Tuning a minibinder against a formylglycine-generating enzyme family protein

The target is a formylglycine-generating enzyme family protein from Burkholderiales.

Target sequence: MVLSDGSFQMGSREWSNSQPIHTVHIQSFVMGKYPVTQREWVAVMGNNPSHFSSGGDTCPVENVSWDDVQLFIQKLNAQTGHTYRLPSEAEWEYACRAGSTGKWCFGDDESEFQQYAWYDENSGDETHPVGKKKANGFGLYDMHGNVWEWCEDLWHPDYSGAPTTGQIWTDSSMGKTLARVLRGGCFNYNRFALAAYRNDDSPDGRFSNYGFRLAIASAR

Starting binder: MTIYEKVLEDVRAFLREYLEKHNLDNYGRDRLQGAAVRFIQAIYDAGLITLQEALEIFGEIRRIVKR

The predicted pose of the binder on its target:
């Protein structure tokens, strides 16, 4: 999906790690409509690392570390000649919100969460084929639930000194850790996977609920 | 000591002891995380902690379980 440039309020009053709320200007870019699937991963890497395959190979690839994803992107770019990357954390939240200023992409009515997400109450504790829930206002699927999604950024425990553009935040001066950002919740997380909710893990961490989606700059 | 502080302290102690006693693989850790999150969600639903407090505890559960 090509996402138009825009400004949005990144962060949330609900949680200190998502503060301060700040204005970010996002340049136009391309975001994957879905998390990368097991079929797509196998086509590039020749193996399937995923724990869950009973729903078929259109389920998201999971059990991949940030480091594994970097290798996948390197191979994909070599094969295609494109410049695929992980989204920045700011790009991810902009895409997820799709103009929403509420807790979720659909606003603040938590009864709607089940329409958009595979989560602990409806997933049966496993991933599901991508794109089976309702799309957000930008036409993106599974931005809530299914798998946590790796972003390019290093983890920062709050937004003090955060970029105000969609650039990747790589300043390690805070950095006692090399942790990378995860977003969106997953199949065994609850409805409080807010648009602004942030997760992190070591770049070598692999779990059955970690996946990713791709981005490209749509124009220089 | 607030209810939040007591719950957080008890959850930390339980998870660390459970993980020390059991050699869980990553799938088992994911299941433990889910169970702990559901427990805290019930405490939130009962009105005993705020949403901000629950989100903090969810984050702490995740950090402990991932090791």
């Amino acid at each position: 999906m090509v996402l138009s440039d825009g400004s949005f309020q990144m962060g949330s009053r609900e949680w200190s790690n998502s503060q301060p709320i700040h204005t970010v200007h996002i340049q136009s870019f391309v975001m994957g409509k879905y998390p990368v699937t097991q079929r797509e991963w196998v086509a590039v890497m020749g193996n399937n690392p995923s724990h869950f395959s009973s729903g078929g190979d259109t389920c998201p690839v999971e059990n991949v570390s940030w480091d594994d994803v970097q290798l996948f992107i390197q191979k994909l770019n070599a094969q295609t000649g494109h410049t695929y990357r992980l989204p920045s954390e700011a790009e991810w939240e902009y895409a997820c919100r799709a103009g929403s200023t509420g807790k979720w992409c659909f606003g603040d009515d938590e009864s709607e969460f089940q329409q958009y997400a595979w989560y602990d109450e409806n997933s049966g504790d496993e991933t599901h084929p991508v794109g089976k829930k309702k799309a957000n206002g930008f036409g993106l699927y599974d931005m809530h639930g299914n798998v946590w999604e790796w972003c390019e950024d290093l983890w920062h425990p709050d937004y003090s000194g955060a970029p105000t553009t969609g650039q990747i935040w790589t300043d390690s001066s805070m950095g006692k850790t090399l942790a990378r950002v995860l977003r969106g919740g997953c199949f065994n997380y609850n409805r409080f996977a807010l648009a602004a909710y942030r997760n992190d893990d070591s770049p070598d961490g692999r779990f059955s609920n970690y996946g990713f989606r791709l981005a490209i700059a749509s124009a220089r | 000591m607030t209810i939040y502080e007591k719950v957080l302290e008890d959850v930390r102690a339980f998870l660390r002891e459970y993980l020390e006693k059991h050699n869980l693989d990553n799938y088992g850790r994911d299941r433990l995380q889910g169970a702990a999150v559901r427990f805290i969600q019930a405490i939130y639903d009962a009105g005993l902690i705020t949403l901000q407090e629950a989100l903090e505890i969810f984050g702490e559960i995740r950090r402990i379980v991932k090791r």

All structures and binding effects here are computed predictions, and none has been measured.

1. The starting binder is our first template. Its Leu55 rests against target Glu14, Trp15 and Tyr197, and its Phe58 against target Tyr189, Asn190 and Phe192. Are Leu55Phe and Phe58Lys likely to make it stickier? No, it is predicted to be far less sticky. The mutant has no reliable pose; extra bulk and charge may suit this largely aromatic surface poorly.

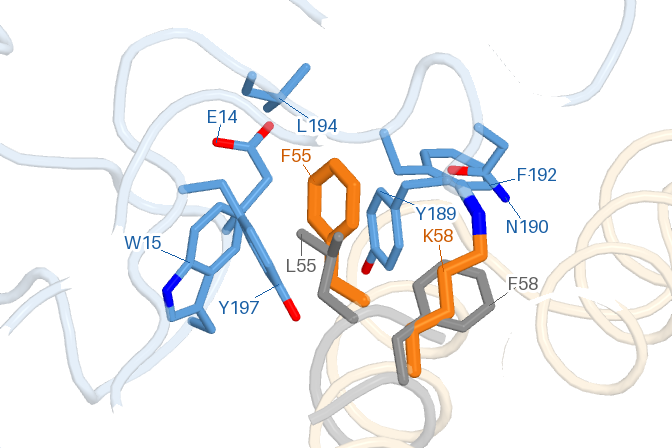
Leu55Phe and Phe58Lys, with old side chains gray, new ones orange, and target residues including Trp15, Tyr189 and Tyr197 blue. Each close-up shows one of several predicted models, with close polar atoms joined by dashes; only those that persist from model to model count as bonds in the text.

2. Binder Gln52 touches target Glu14, while binder Arg62 and Lys66 form salt bridges with target Asp200 and Asp201, respectively. Would Gln52Phe, Arg62Ile and Lys66Glu mature affinity? No, predicted affinity erodes. No dependable pose emerges, though replacing two positive charges and bringing glutamate near the aspartates could be unfavorable.

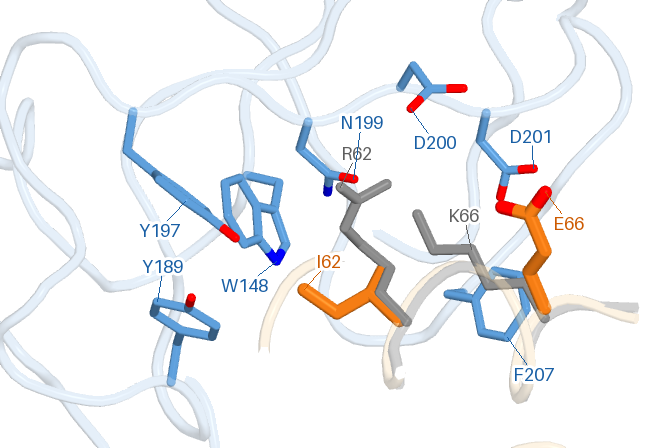
Arg62Ile and Lys66Glu, overlaid on the template's pose, near target Asn199, Asp200 and Asp201.

3. Gln52Pro, Arg62His and Lys66Phe replace the same residues. Is this mutant a poorer binder than the template? No, it is modelled as about equivalent. Pro52 still touches target Glu14, His62 hydrogen-bonds to the target's Asp200 backbone, and Phe66 lies against target Phe207. These contacts may offset the lost salt bridges.

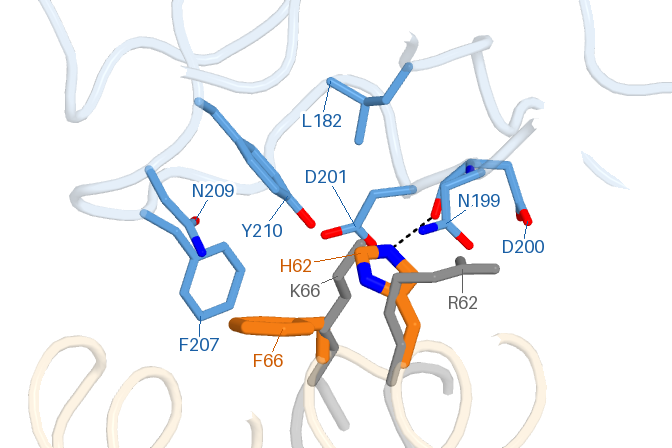
Arg62His and Lys66Phe near target Asn199, Asp200, Phe207 and Tyr210.

4. Binder Tyr27 leans on target His51, and binder Arg62 engages target Asn199 and Asp200. What affinity change is expected from Tyr27Ile and Arg62Asp? None to speak of. Ile27 keeps its partner, Asp62 makes little contact, and binder Arg29 and Val37 gain packing on target Phe207 and Asn190. Arginine seems dispensable at 62 here.

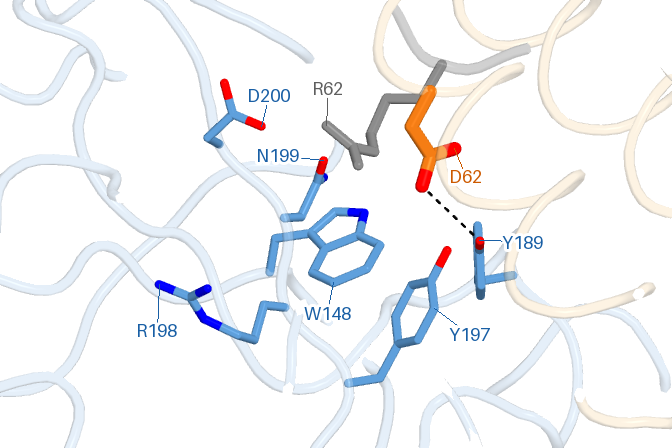
Arg62Asp near target Trp148, Asn199 and Asp200.

5. Binder Val37 grazes target Tyr189 and Asn190, and binder Gln52 meets target Glu14. Would a mutant with Val37His and Gln52Glu outcompete the template? Plausibly not; they are predicted to be evenly matched. Glu52 retains its contact and His37 settles against target Tyr189, but binder Gln41 loses its hydrogen bond to target Asn190, perhaps cancelling any gain.

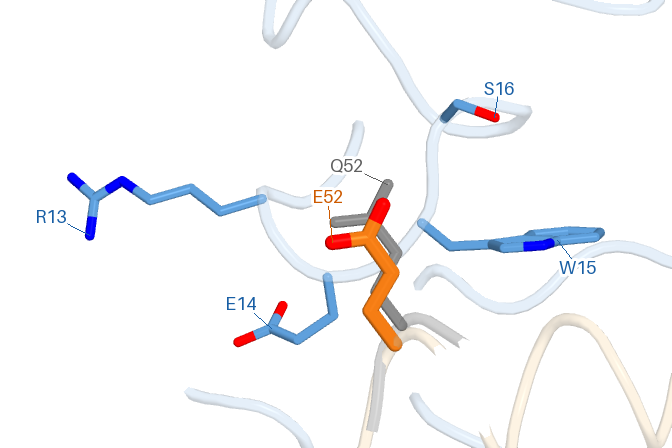
Gln52Glu near target Glu14 and Trp15.

6. Binder Gln41 hydrogen-bonds to target Asn190, while binder Asp45 and Lys66 pair with target Arg191 and Asp201. Would Gln41Ser, Asp45Trp and Lys66Tyr hurt binding? Yes, they are predicted to hurt. The mutant cannot be placed with confidence; removing both charge pairs is one possible cause.

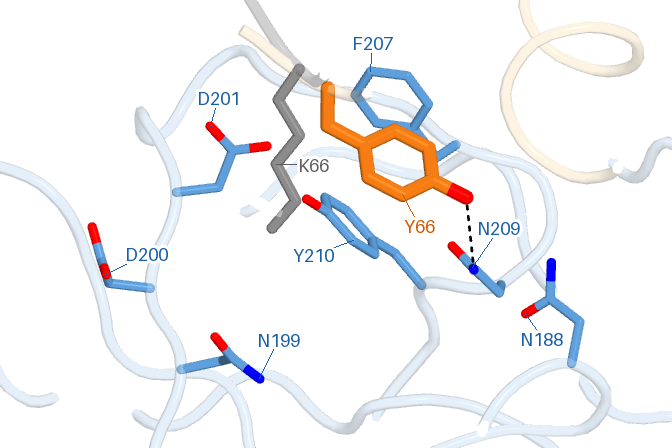
Lys66Tyr near target Asp201, Phe207 and Tyr210.

7. Binder Gln41, Gln52 and Lys66 contact target Asn190, Glu14 and Asp201, respectively. Are Gln41Thr, Gln52Glu and Lys66Arg likely to make the binder stickier? No, predicted binding is about unchanged. Thr41 and Glu52 keep those partners, while Arg66 gives up the salt bridge and hydrogen-bonds to target Asn209, apparently an even trade.

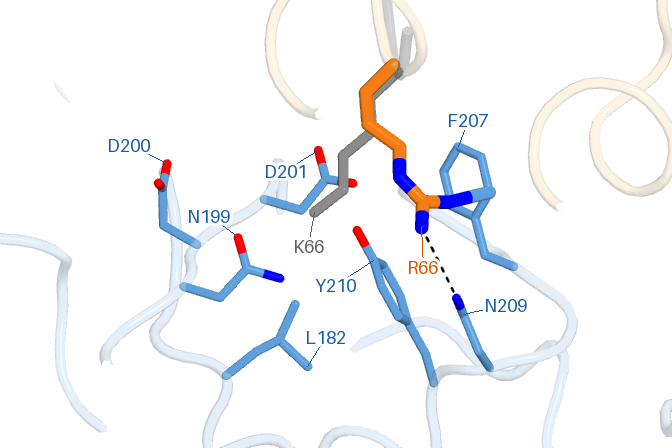
Lys66Arg near target Phe207, Asn209 and Tyr210.

8. Binder Asp30 touches target Phe207 and hydrogen-bonds to target Ser208; binder Gln41 bonds to target Asn190. Would Asp30Val and Gln41Thr mature affinity? Yes, predicted affinity rises greatly, and this mutant becomes the template. Val30 packs against target Phe207 and Asn209, its backbone bonding to target Asn188, while Thr41 preserves the bond at 41. Valine plausibly costs less to bury than a charged aspartate, although neither substitution is tested alone.

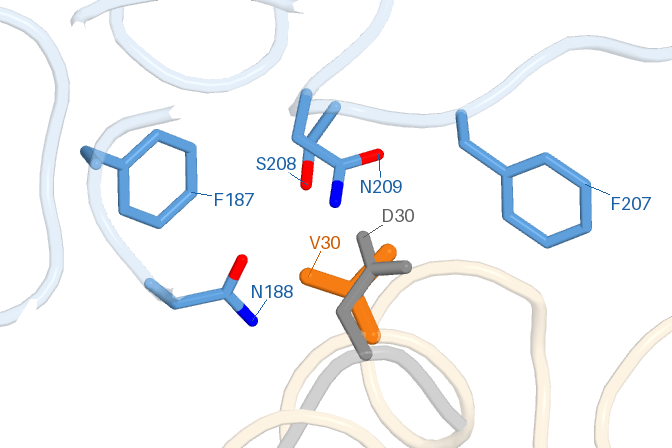
Asp30Val near target Asn188, Phe207, Ser208 and Asn209.

9. Binder Tyr27 now touches target His51 and Phe52. Binder Leu55 contacts target Glu14, Trp15 and Tyr197, its backbone hydrogen-bonding to the last. Do Tyr27Phe and Leu55Met make a poorer binder? Yes, it is modelled as poorer. Phe27 keeps both partners, whereas Met55 gains target Phe192 but loses Glu14 and the backbone bond. Leucine's branched shape may fit better.

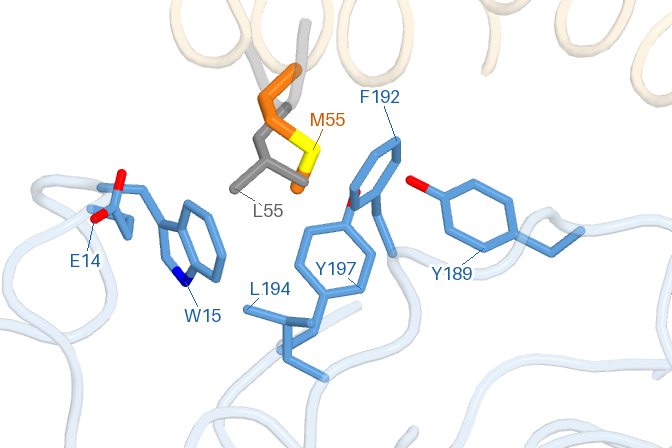
Leu55Met near target Trp15, Phe192 and Tyr197.

10. Binder Gly34 skims target Asn188, binder Leu51 covers target Glu14 and Phe192, and binder Leu55 sits against target Trp15 and Tyr197. What affinity change is expected from Gly34Ala, Leu51Gln and Leu55Arg? A large decrease. There is no trustworthy pose to inspect, but polar replacements for both leucines probably sacrifice hydrophobic packing.

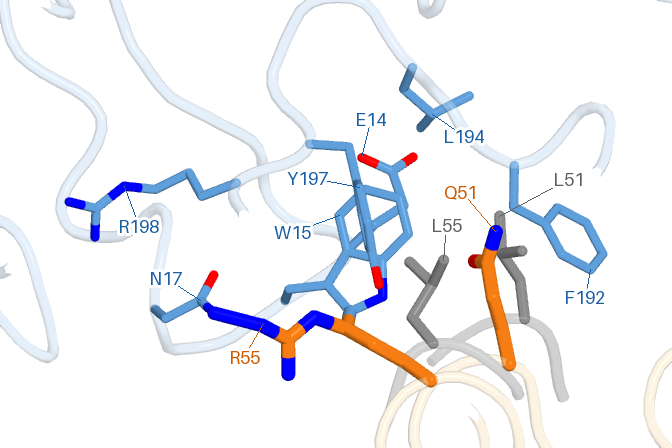
Leu55Arg and Leu51Gln near target Glu14, Trp15, Phe192 and Tyr197.

11. Binder Leu51 touches target Glu14 and Phe192, Glu56 reaches target Trp15 and Ser16, and Phe58 meets target Tyr189 and Asn190. Would a mutant with Leu51Asn, Glu56Asp and Phe58Met outcompete the template? No, it is predicted to lose by a wide margin. Met58 holds its contacts, but Asn51 hardly reaches the target and Asp56 has no lasting partner, suggesting that this edge of the interface loosens.

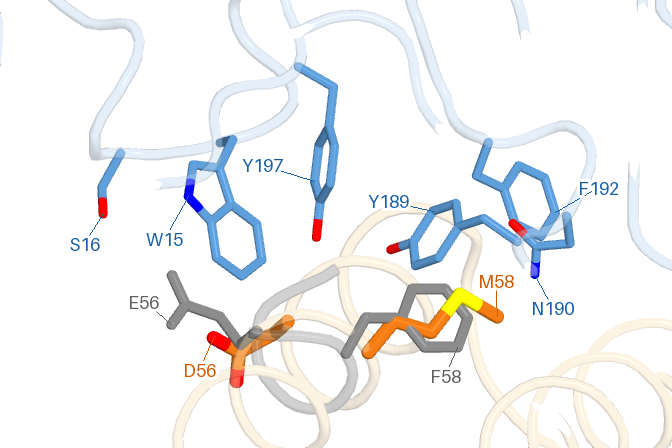
Phe58Met and Glu56Asp near target Trp15, Ser16, Tyr189 and Asn190.

12. Binder Val30 lies against target Phe207 and Asn209, and binder Leu55 against target Glu14, Trp15 and Tyr197. Would Val30Asn and Leu55Lys hurt binding? Yes, they are predicted to hurt badly. Asn30 hydrogen-bonds to target Asn188, Ser208 and Asn209, while Lys55 retains only target Trp15. Added hydrogen bonds apparently cannot repay the lost nonpolar packing.

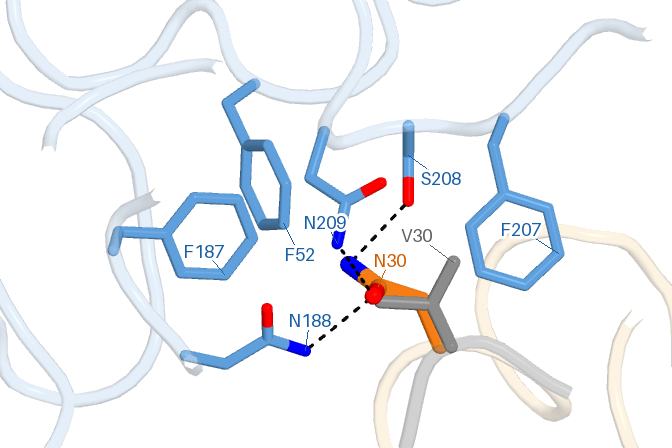
Val30Asn near target Asn188, Ser208 and Asn209.

13. Binder Val30 rests on target Phe207, and binder Phe58 on target Tyr189 and Asn190. Are Val30Asp and Phe58Gly likely to make the binder stickier? No, it is predicted to be less sticky. Asp30 recovers its bonds to target Ser208, but Gly58 makes scant contact. Burying a charge, losing the ring or weakening the helix with glycine could each contribute.

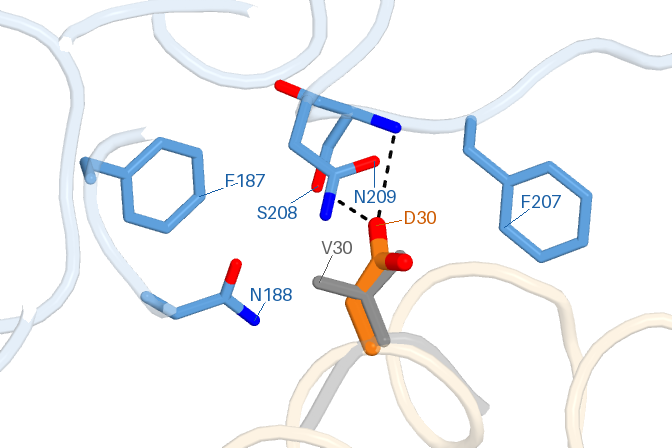
Val30Asp near target Asn188, Phe207 and Ser208.

14. Binder Gln52 touches target Glu14, Gly59 only brushes target Tyr197, and Lys66 contacts target Asp201 and the Asp200 backbone. Would Gln52Glu, Gly59His and Lys66Arg mature affinity? Yes, predicted affinity improves, and this mutant becomes the template. His59 packs against target Trp15 and Trp155 and hydrogen-bonds to Asp200; Arg66 forms salt bridges with both target aspartates. Gln52Glu and Lys66Arg also appear in the neutral mutant 7, so histidine filling a gap is a tempting explanation, but the background and the arginine's contacts differ too.

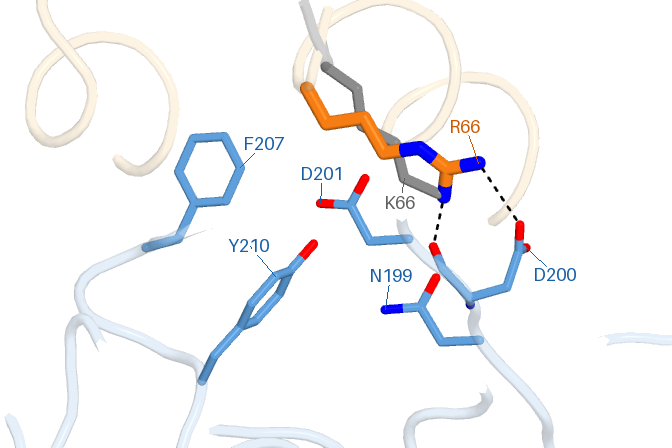
Lys66Arg near target Asp200, Asp201 and Phe207.

15. Binder Leu55 contacts target Glu14, Trp15 and Tyr197, Phe58 meets target Tyr189 and Asn190, and Arg62 engages target Trp148 and Asn199. Do Leu55Ala, Phe58Arg and Arg62Gln make a poorer binder? Yes, it is computed to be poorer. Arg58 and Gln62 both hydrogen-bond to target Asn199, but Ala55 loses target Glu14 and its backbone bond to Tyr197. Polar contacts again seem a weak replacement for hydrophobic bulk.

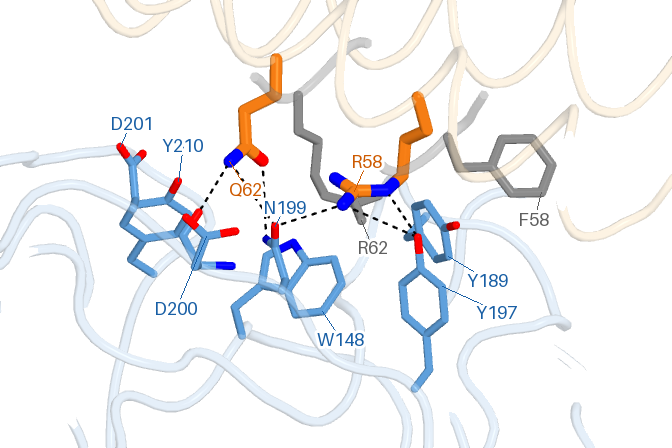
Arg62Gln and Phe58Arg near target Tyr189, Tyr197, Asn199 and Asp200.

The best design overall is mutant 14, predicted to bind far better than the starting binder. It carries Asp30Val, Gln41Thr, Gln52Glu, Gly59His and Lys66Arg.

Final binder: MTIYEKVLEDVRAFLREYLEKHNLDNYGRVRLQGAAVRFITAIYDAGLITLEEALEIFHEIRRIVRR

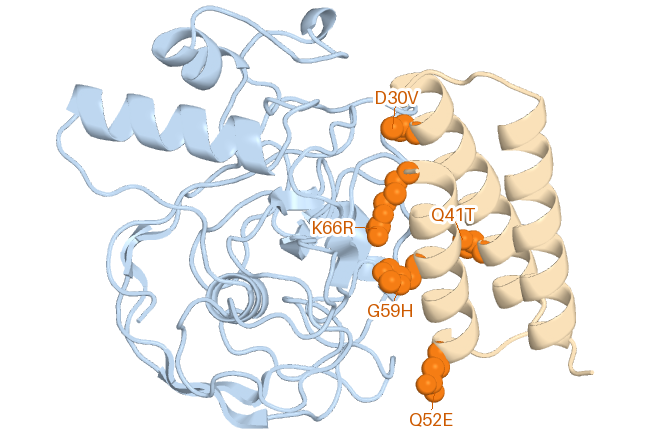
The final complex, with the target pale blue, the binder pale orange and side chains that differ from the start as orange spheres.

Against this target, the predictions favor nonpolar side chains on its aromatic loop residues, with polar contacts around them. On the binder's second helix, that means valine at 30 against target Phe207, a hydrogen-bonding residue such as threonine at 41 for target Asn190, and the retained Tyr44 and Asp45 facing target Phe192 and Arg191. On the third helix, they favor leucines at 51 and 55 and phenylalanine at 58, covering target Trp15, Tyr189, Phe192 and Tyr197. Histidine at 59 and arginine at 66, introduced together, reach the target's tryptophans and acidic patch.

Binder positions 27, 37, 52 and 62 appear more forgiving. The predictions discourage polar residues at 30 or 51, and stripping positive charge from 62 while making 66 acidic. Above all, they favor leaving Leu55 and Phe58 alone: every mutant that replaces either fares worse, although each carries other substitutions as well.